Designing a minibinder for a BFN domain-containing protein

The surface this binder covers joins a strand edge to a neighbouring helix and nearby loops on its target, a BFN domain-containing protein from the TACK group. Nothing here is measured in a lab: all structures and outcomes come from computer prediction.

Target sequence: MEEFVRTEVFDVALFRTPSGVTPAVLLIDSEERVLPIFIDNQQALSIKMGVEGGGEIPLTHDLMMNVFKDLDVKVSKATIYDVVEDRYCAKVSLDVKGVVRDVECRSSDAIALAVRAQAPIYVAKEIMSEGAVKKSSLFESKEEET

Starting binder sequence: QEEFDLEELRAAVEAVLEESEDDDEDDDDYYMAYFDMRTKSGNEYILQVIVGSDGFYAGTHHPESPDVYRFNDFVSFKSPEELLAFPEALAAQ

Modelled complex:
């Protein structure tokens, strides 16, 4: 059985790279390690809107949450458990009247649902250890010499 | 991404509006672009523009570090004309 680290969405950010500007969702754990998960612009929009409590525009993930609510289905957690060819494998766990069912999906979709449900996001320990960086290495570099 | 060019943005918005007349499950109706912006006071930010079948949006993203920008809330617009006027107002500041 794999070990997991509990994370939450710290923010959605844009990274300036040699190939251009690329959005990422930033997952943070209790040790202040940040895992950037690079996603497309529409996925970034959805996650950001889910974190901030729903903007004016209902997105697909908002529709899914409304359907879940009407059917008495609860999103209990999201899990990011593997990496295959630079793609994260994820699942969302649904509590259907006391019975938990896992549904395979993209990490961005699992995260988008989890933030709307205020549910925990688990990341496999190996993924965090290989991919995460300290929060300070992302944000404090601009204060050093000025 | 590239520096802001209003005519390029206008052309992209018009192209999306023509394509959004089609109802196609496999199509991505969204136009999304990032533009490097600078205020008259010299502050840098990134303007994001989103055009989709359900609306017109713009957002500003401000630097947290040289390579990382915080993703901001979006402002929605009723029309492409209002969207296109938004970057001009920001650039005039």
């Amino acid at each position: 059985m794999e070990e997991f680290v509990r994370t939450e969405v710290f923010d959605v950010a844009l990274f300036r790279t040699p190939s251009g500007v690329t959005p990422a969702v930033l997952l943070i754990d209790s040790e202040e390690r940040v895992l950037p998960i690079f996603i497309d612009n529409q996925q970034a929009l959805s996650i950001k809107m889910g974190v901030e409590g729903g903007g004016e525009i209902p997105l697909t993930h908002d529709l899914m949450m409304n359907v879940f609510k009407d059917l008495d289905v609860k999103v209990s957690k999201a899990t990011i458990y593997d990496v295959v060819e630079d793609r994260y494998c994820a699942k969302v766990s649904l509590d259907v009247k006391g019975v938990v069912r896992d549904v395979e999906c993209r990490s961005s979709d699992a995260i988008a649902l989890a933030v709307r449900a205020q549910a925990p996001i688990y990341v496999a320990k190996e993924i965090m250890s290989e991919g995460a960086v300290k929060k300070s290495s992302l944000f404090e570099s601009k204060e050093e010499e000025t | 991404q590239e520096e802001f060019d209003l005519e390029e943005l206008r052309a992209a918005v018009e192209a999306v509006l023509e394509e959004s007349e089609d109802d196609d499950e496999d199509d991505d109706d969204y136009y999304m672009a990032y533009f490097d912006m600078r205020t008259k006071s010299g502050n840098e930010y990134i303007l994001q523009v989103i055009v989709g079948s359900d609306g017109f949006y713009a957002g500003t993203h401000h630097p947290e570090s040289p390579d990382v920008y915080r993703f901001n809330d979006f402002v929605s617009f009723k029309s492409p004309e209002e969207l296109l006027a938004f970057p001009e107002a920001l650039a005039a500041q």

At the start, the binder's fourth strand pairs with the target's backbone at V12, L14 and R16, while side chains from its sheet reach target N41 and L45 on the helix. Each candidate is made from, and compared with, the best design so far, called the parent.

1. Binder D73, on the fourth strand, lies near the like charge of target E52. Is the D73->E candidate predicted to bind more tightly or more loosely? More tightly, and it becomes the parent. E73 only grazes E52, and binder K78 gains a salt bridge with target E56. The longer side chain may let the two negative charges move apart.

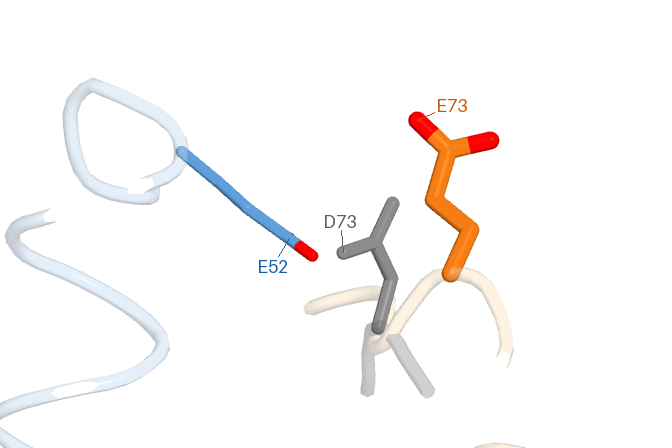
D73->E near target E52, with the old side chain gray, the new one orange and target residues blue. In every panel, a dashed line is a polar contact in that particular model; some don't hold up in repeat predictions, and the text doesn't count them.

2. Binder D54, in a loop, rests on target I57, while binder Y57, on the third strand, covers target L45 and M49. What do D54->F and Y57->Q do to predicted binding? They impair it, and the parent stays. No reliable pose emerges. Glutamine may cover this nonpolar patch poorly, but either mutation could be responsible.

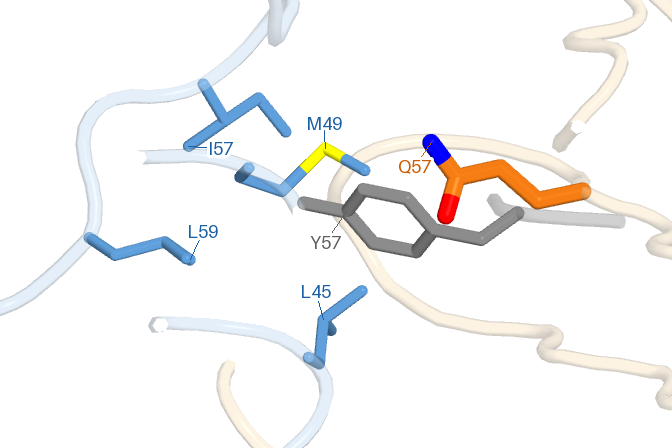
Y57->Q with target L45, M49, I57 and L59.

3. Binder Y34, on the first strand, touches target L14 and V21 and hydrogen-bonds to N41; binder Y57 lies on target L45 and M49. Do Y34->F and Y57->F favour or disfavour binding in the model? They disfavour it and are dropped. Each removes only a hydroxyl, but the pose is too uncertain to show which loss matters.

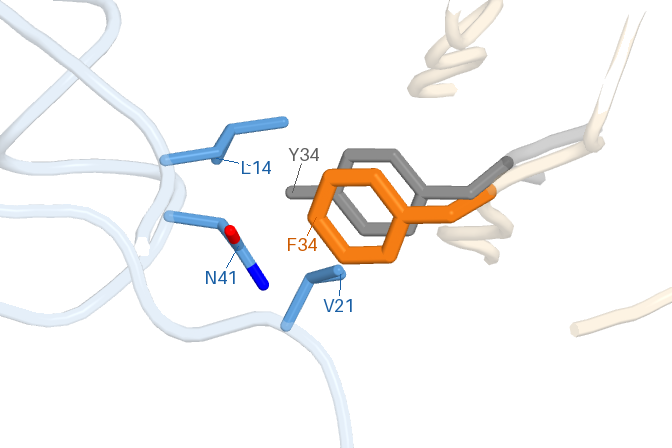
Y34->F with target L14, V21 and N41.

4. Binder D36, on the first strand, forms a salt bridge with target R16, and binder H61, on the third, touches target L14. How do D36->R and H61->Y look for binding? Poor: predicted binding deteriorates, so the parent stays. The model cannot place this candidate confidently. Setting one arginine opposite another plausibly causes repulsion, though the tyrosine may contribute.

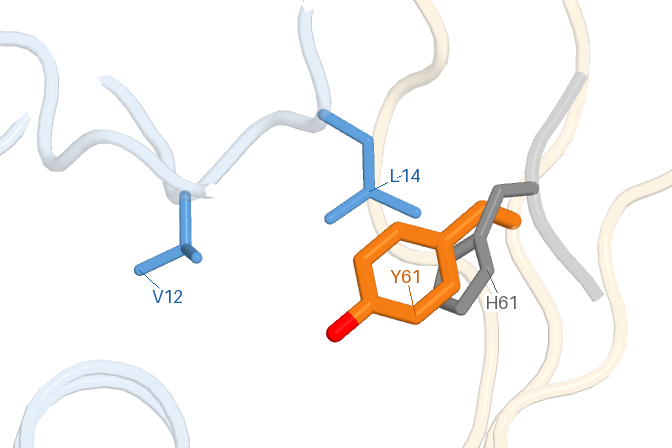
H61->Y with target V12 and L14.

5. Binder M32, on the first strand, touches target N41, and binder H61 meets target L14. What is the predicted effect of M32->F and H61->F on binding? Positive, and both carry forward. F32 spreads across target N41, Q42 and L45, while F61 stays on L14. Broader helix coverage and a less polar neighbour for that leucine may both help.

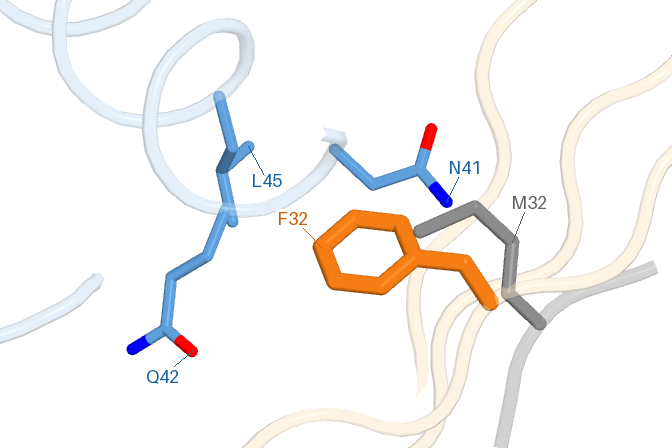
M32->F with target N41, Q42 and L45.

6. Binder I46, on the second strand, touches target L14. Binder Y69, on the fourth, pairs with L14's backbone and both leans on and hydrogen-bonds to target R16. Are I46->A and Y69->R expected to increase affinity? No, a large decrease is expected, and the parent stays. No dependable pose remains. Alanine probably leaves a gap by L14, and arginine may repel R16.

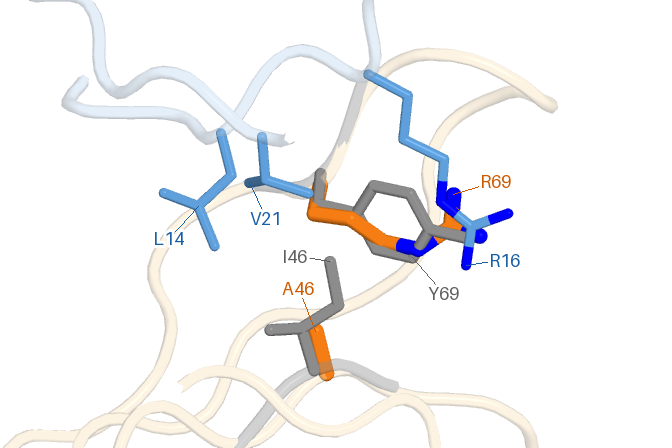
Y69->R and I46->A with target L14, R16 and V21.

7. Binder E44 and G59, on the second and third strands, have no consistent target contact. With E44->L and G59->M, is predicted binding tighter or looser? Tighter, giving a new parent. L44 still has no regular partner, but M59 reaches target L45 and K48, and binder I50 settles on L45. Methionine probably fills space that glycine leaves empty, although neither mutation is tested alone.

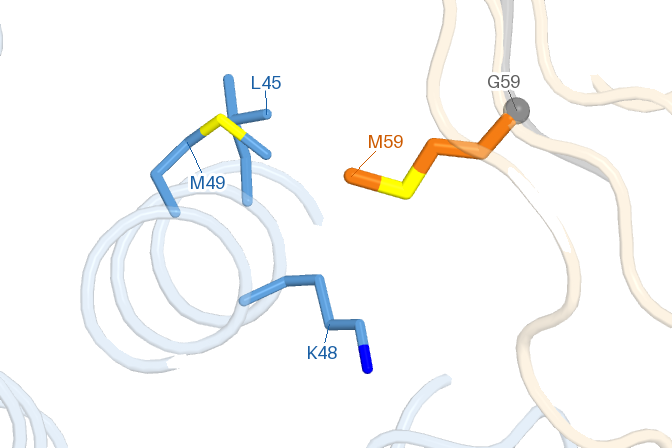
G59->M with target L45, K48 and M49.

8. Binder D36 pairs its charge with target R16, which binder loop residue P66 just brushes. What do D36->T and P66->K do to modelled binding? They impair it and are discarded. T36 loses the salt bridge, and K66 skims target R16 and K142. Removing an acid and adding a base probably suits this positively charged area badly.

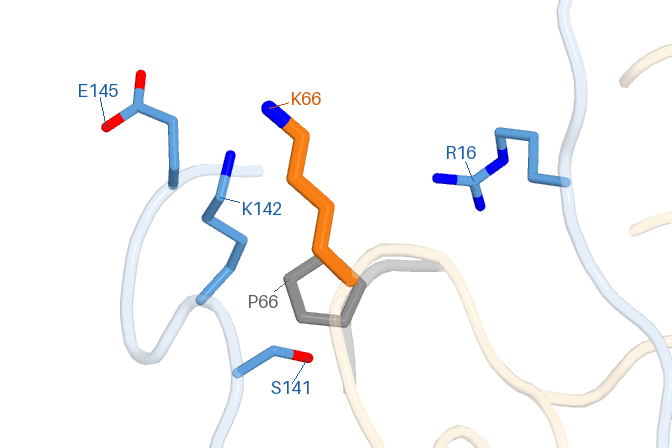
P66->K with target R16, S141, K142 and E145.

9. Binder D54 lightly touches target I57 and P58, and binder Y57 now lies against target I57. Do D54->S and Y57->E favour or disfavour predicted binding? They disfavour it, so the parent stays. Both new residues merely graze target I57, and binder F74 loses its hold there too. A charged glutamate is likely a poor substitute for a ring against isoleucine.

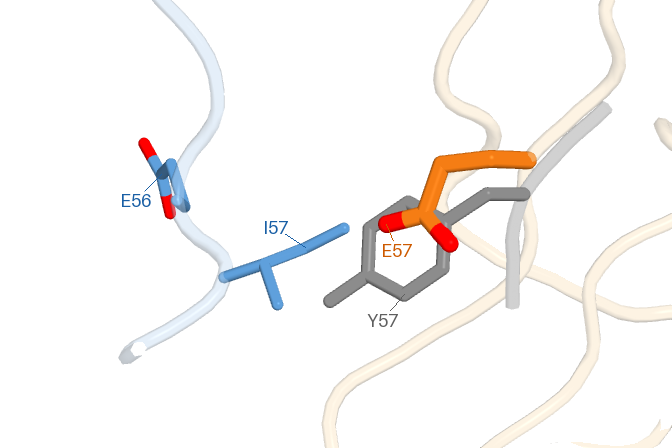
Y57->E with target E56 and I57.

10. Binder F32 covers target N41, Q42 and L45, while binder Y34 spans target L14, V21 and N41, hydrogen-bonding to the last. How do F32->T and Y34->T look for binding? Very poor: predicted binding falls sharply, and neither is kept. T32 retains only N41, and T34 scarcely reaches V21 and N41. Threonine seems too short to replace these rings.

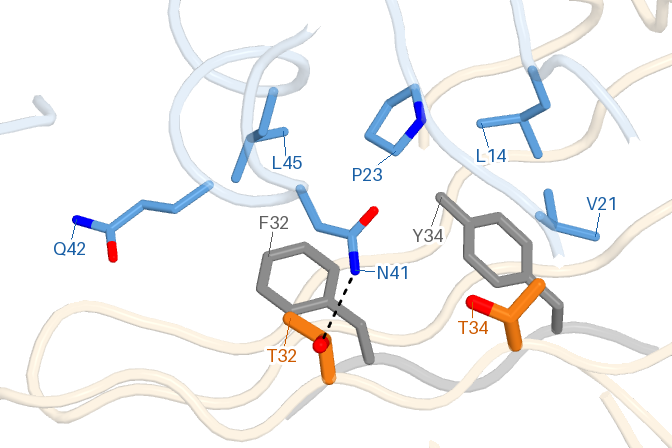
Y34->T and F32->T with target L14, V21, P23, N41, Q42 and L45.

11. Binder Y34 has those same contacts with target L14, V21 and N41. What is the predicted effect of Y34->L alone on binding? Neutral, and the parent stays. L34 keeps only V21, while binder Q48 gains a hydrogen bond to target N41, perhaps compensating. The tyrosine hydroxyl thus appears dispensable, which casts some suspicion on Y57->F in candidate 3.

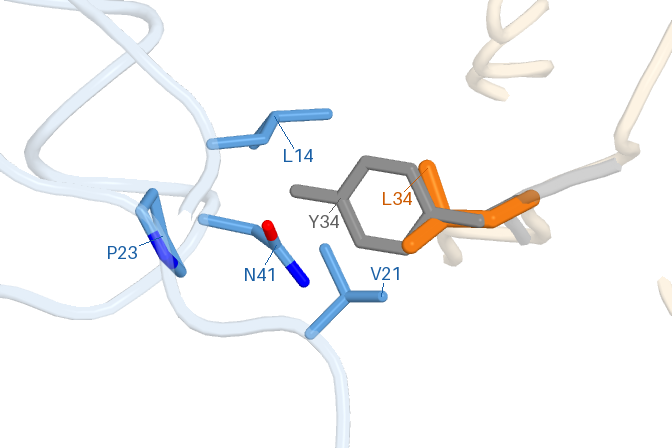
Y34->L with target L14, V21, P23 and N41.

12. Binder E64, on the third strand, touches target F139, and binder Y69 pairs with the backbone of target L14. Are E64->Y and Y69->V expected to increase affinity? No, a steep drop is expected, and both are dropped. Y64 keeps F139 and hydrogen-bonds to target D11, while V69 keeps the backbone pairing and touches L14. Binder R70 leaves target F10, but the contacts hardly explain so large a loss.

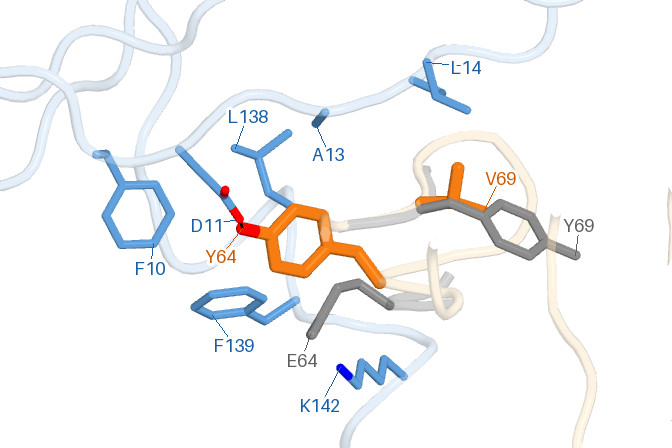
E64->Y and Y69->V with target F10, D11, A13, L14, L138, F139 and K142.

13. Binder Y30, in a loop, touches target L45, I57 and L59, and binder E64 meets target F139. Is the Y30->L and E64->A candidate a tighter or looser binder in the model? Neither; it roughly matches the parent, which stays. L30 only brushes L45 and L59, A64 still touches F139, and binder R70 loses its salt bridge to target D11. These peripheral contacts seem to count for little.

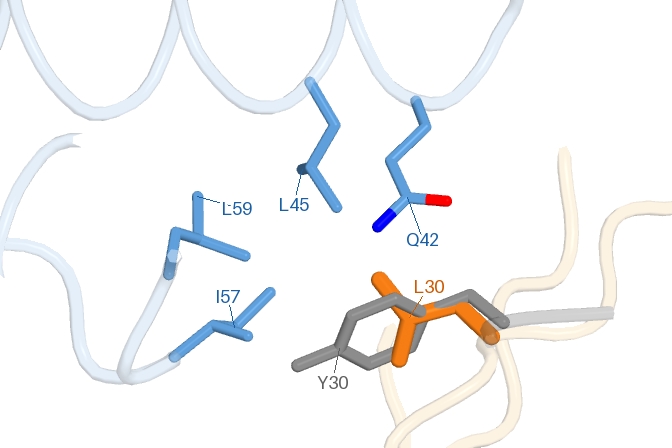
Y30->L with target Q42, L45, I57 and L59.

14. Binder Q48, on the second strand, grazes target N41, and binder F61 sits on target L14. What do Q48->M and F61->L do to predicted binding? They enhance it, making this the parent. M48 has no lasting target contact, L61 keeps L14, and binder F71 gains target V12 and A13. The smaller leucine may let the strands sit closer, though methionine could share the credit.

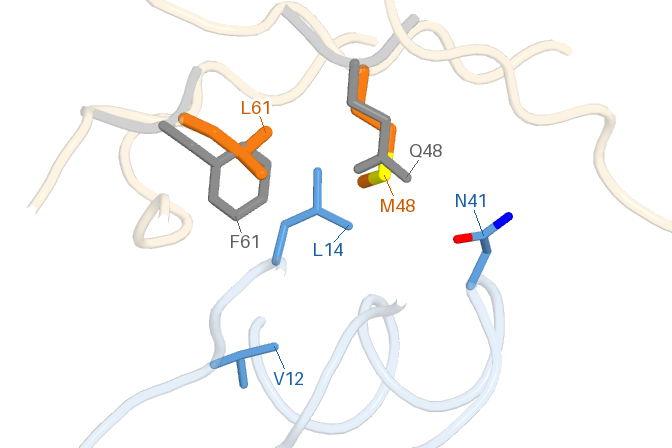
F61->L and Q48->M with target V12, L14 and N41.

15. Binder D54 rests on target P58, and binder F74, on the fourth strand, covers target L45, M49 and I57. Do D54->E and F74->Y favour or disfavour modelled binding? They disfavour it and are left behind. E54 loses its contact. Y74 hydrogen-bonds to the backbone of target E56 but gives up L45, and binder M59 leaves target K48. The new bond may not repay the lost packing.

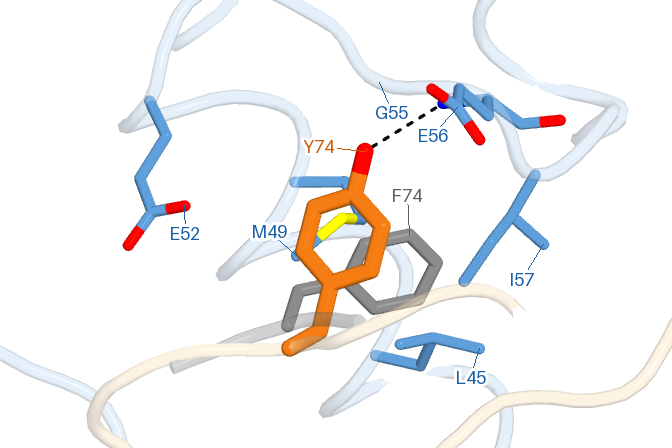
F74->Y with target L45, M49, E52, G55, E56 and I57.

16. Binder D67, in a loop, and binder Y69 form backbone hydrogen bonds with target R16 and L14, respectively. How do D67->Y and Y69->F look for binding? Unremarkable: predicted binding is about the same, and the parent stays. Both bonds survive, as neither uses a side chain. Given the losses in candidates carrying arginine or valine at 69, keeping a ring there may matter.

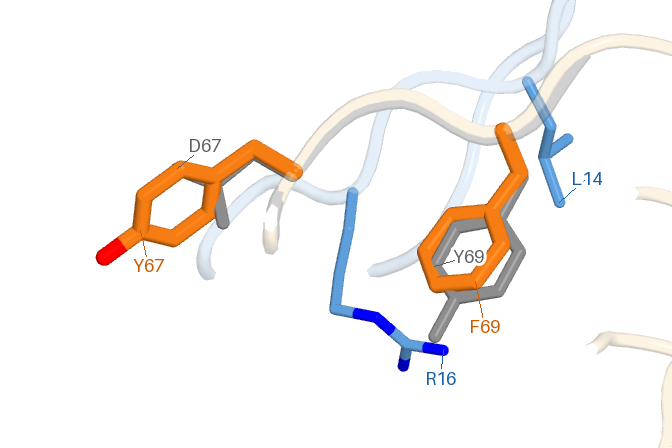
Y69->F and D67->Y with target L14 and R16.

17. Binder F32 lies across target N41, Q42 and L45. What is the predicted effect of F32->G on binding? Negative, and strongly so; the parent stays. The model finds no trustworthy pose. Glycine removes the ring's cover of the helix and may also destabilize the binder's own strand.

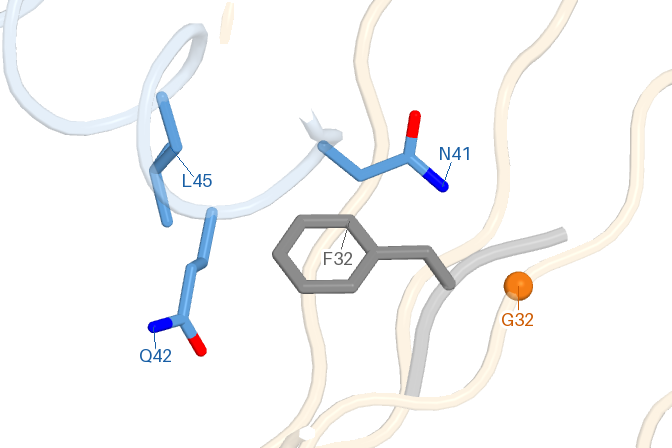
F32->G with target N41, Q42 and L45.

The best design is candidate 14, which has a confidently modelled interface and is predicted to bind far better than the start. It carries M32->F, E44->L, Q48->M, G59->M, H61->L and D73->E.

Final binder sequence: QEEFDLEELRAAVEAVLEESEDDDEDDDDYYFAYFDMRTKSGNLYILMVIVGSDGFYAMTLHPESPDVYRFNEFVSFKSPEELLAFPEALAAQ

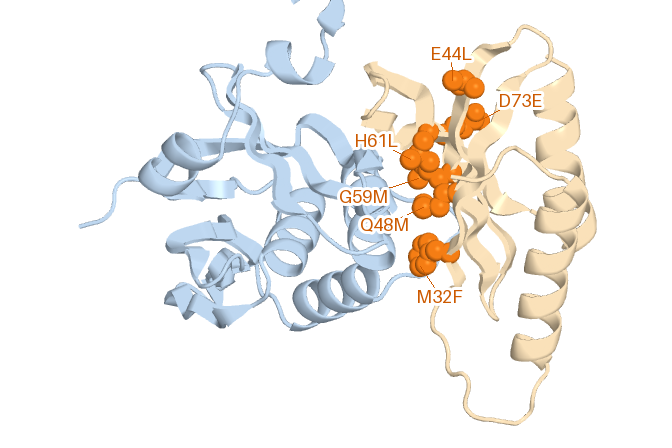
The final complex, with the target pale blue, the binder pale orange and side chains that differ from the start as orange spheres.

The predictions favour a binder that pairs its backbone with the target's strand edge, through binder D67, Y69 and F71, and covers the adjoining surface with nonpolar side chains. Against the target's helix, they favour phenylalanine at binder positions 32 and 74 and methionine at 59. Around target L14 and V21, they favour leucine at binder 61, isoleucine at 46, tyrosine or leucine at 34, and a ring at 69. Binder Y57 and D54 are best retained beside target I57 and P58.

On charge, the predictions favour aspartate at binder 36 facing target R16, and glutamate over aspartate at binder 73 near target E52. They disfavour positive charge near target R16, small residues at binder 32, and polar replacements at binder 57. Most of these preferences are inferred from paired mutations; only the gain from D73->E, the tolerance of Y34->L and the cost of F32->G are seen in isolation.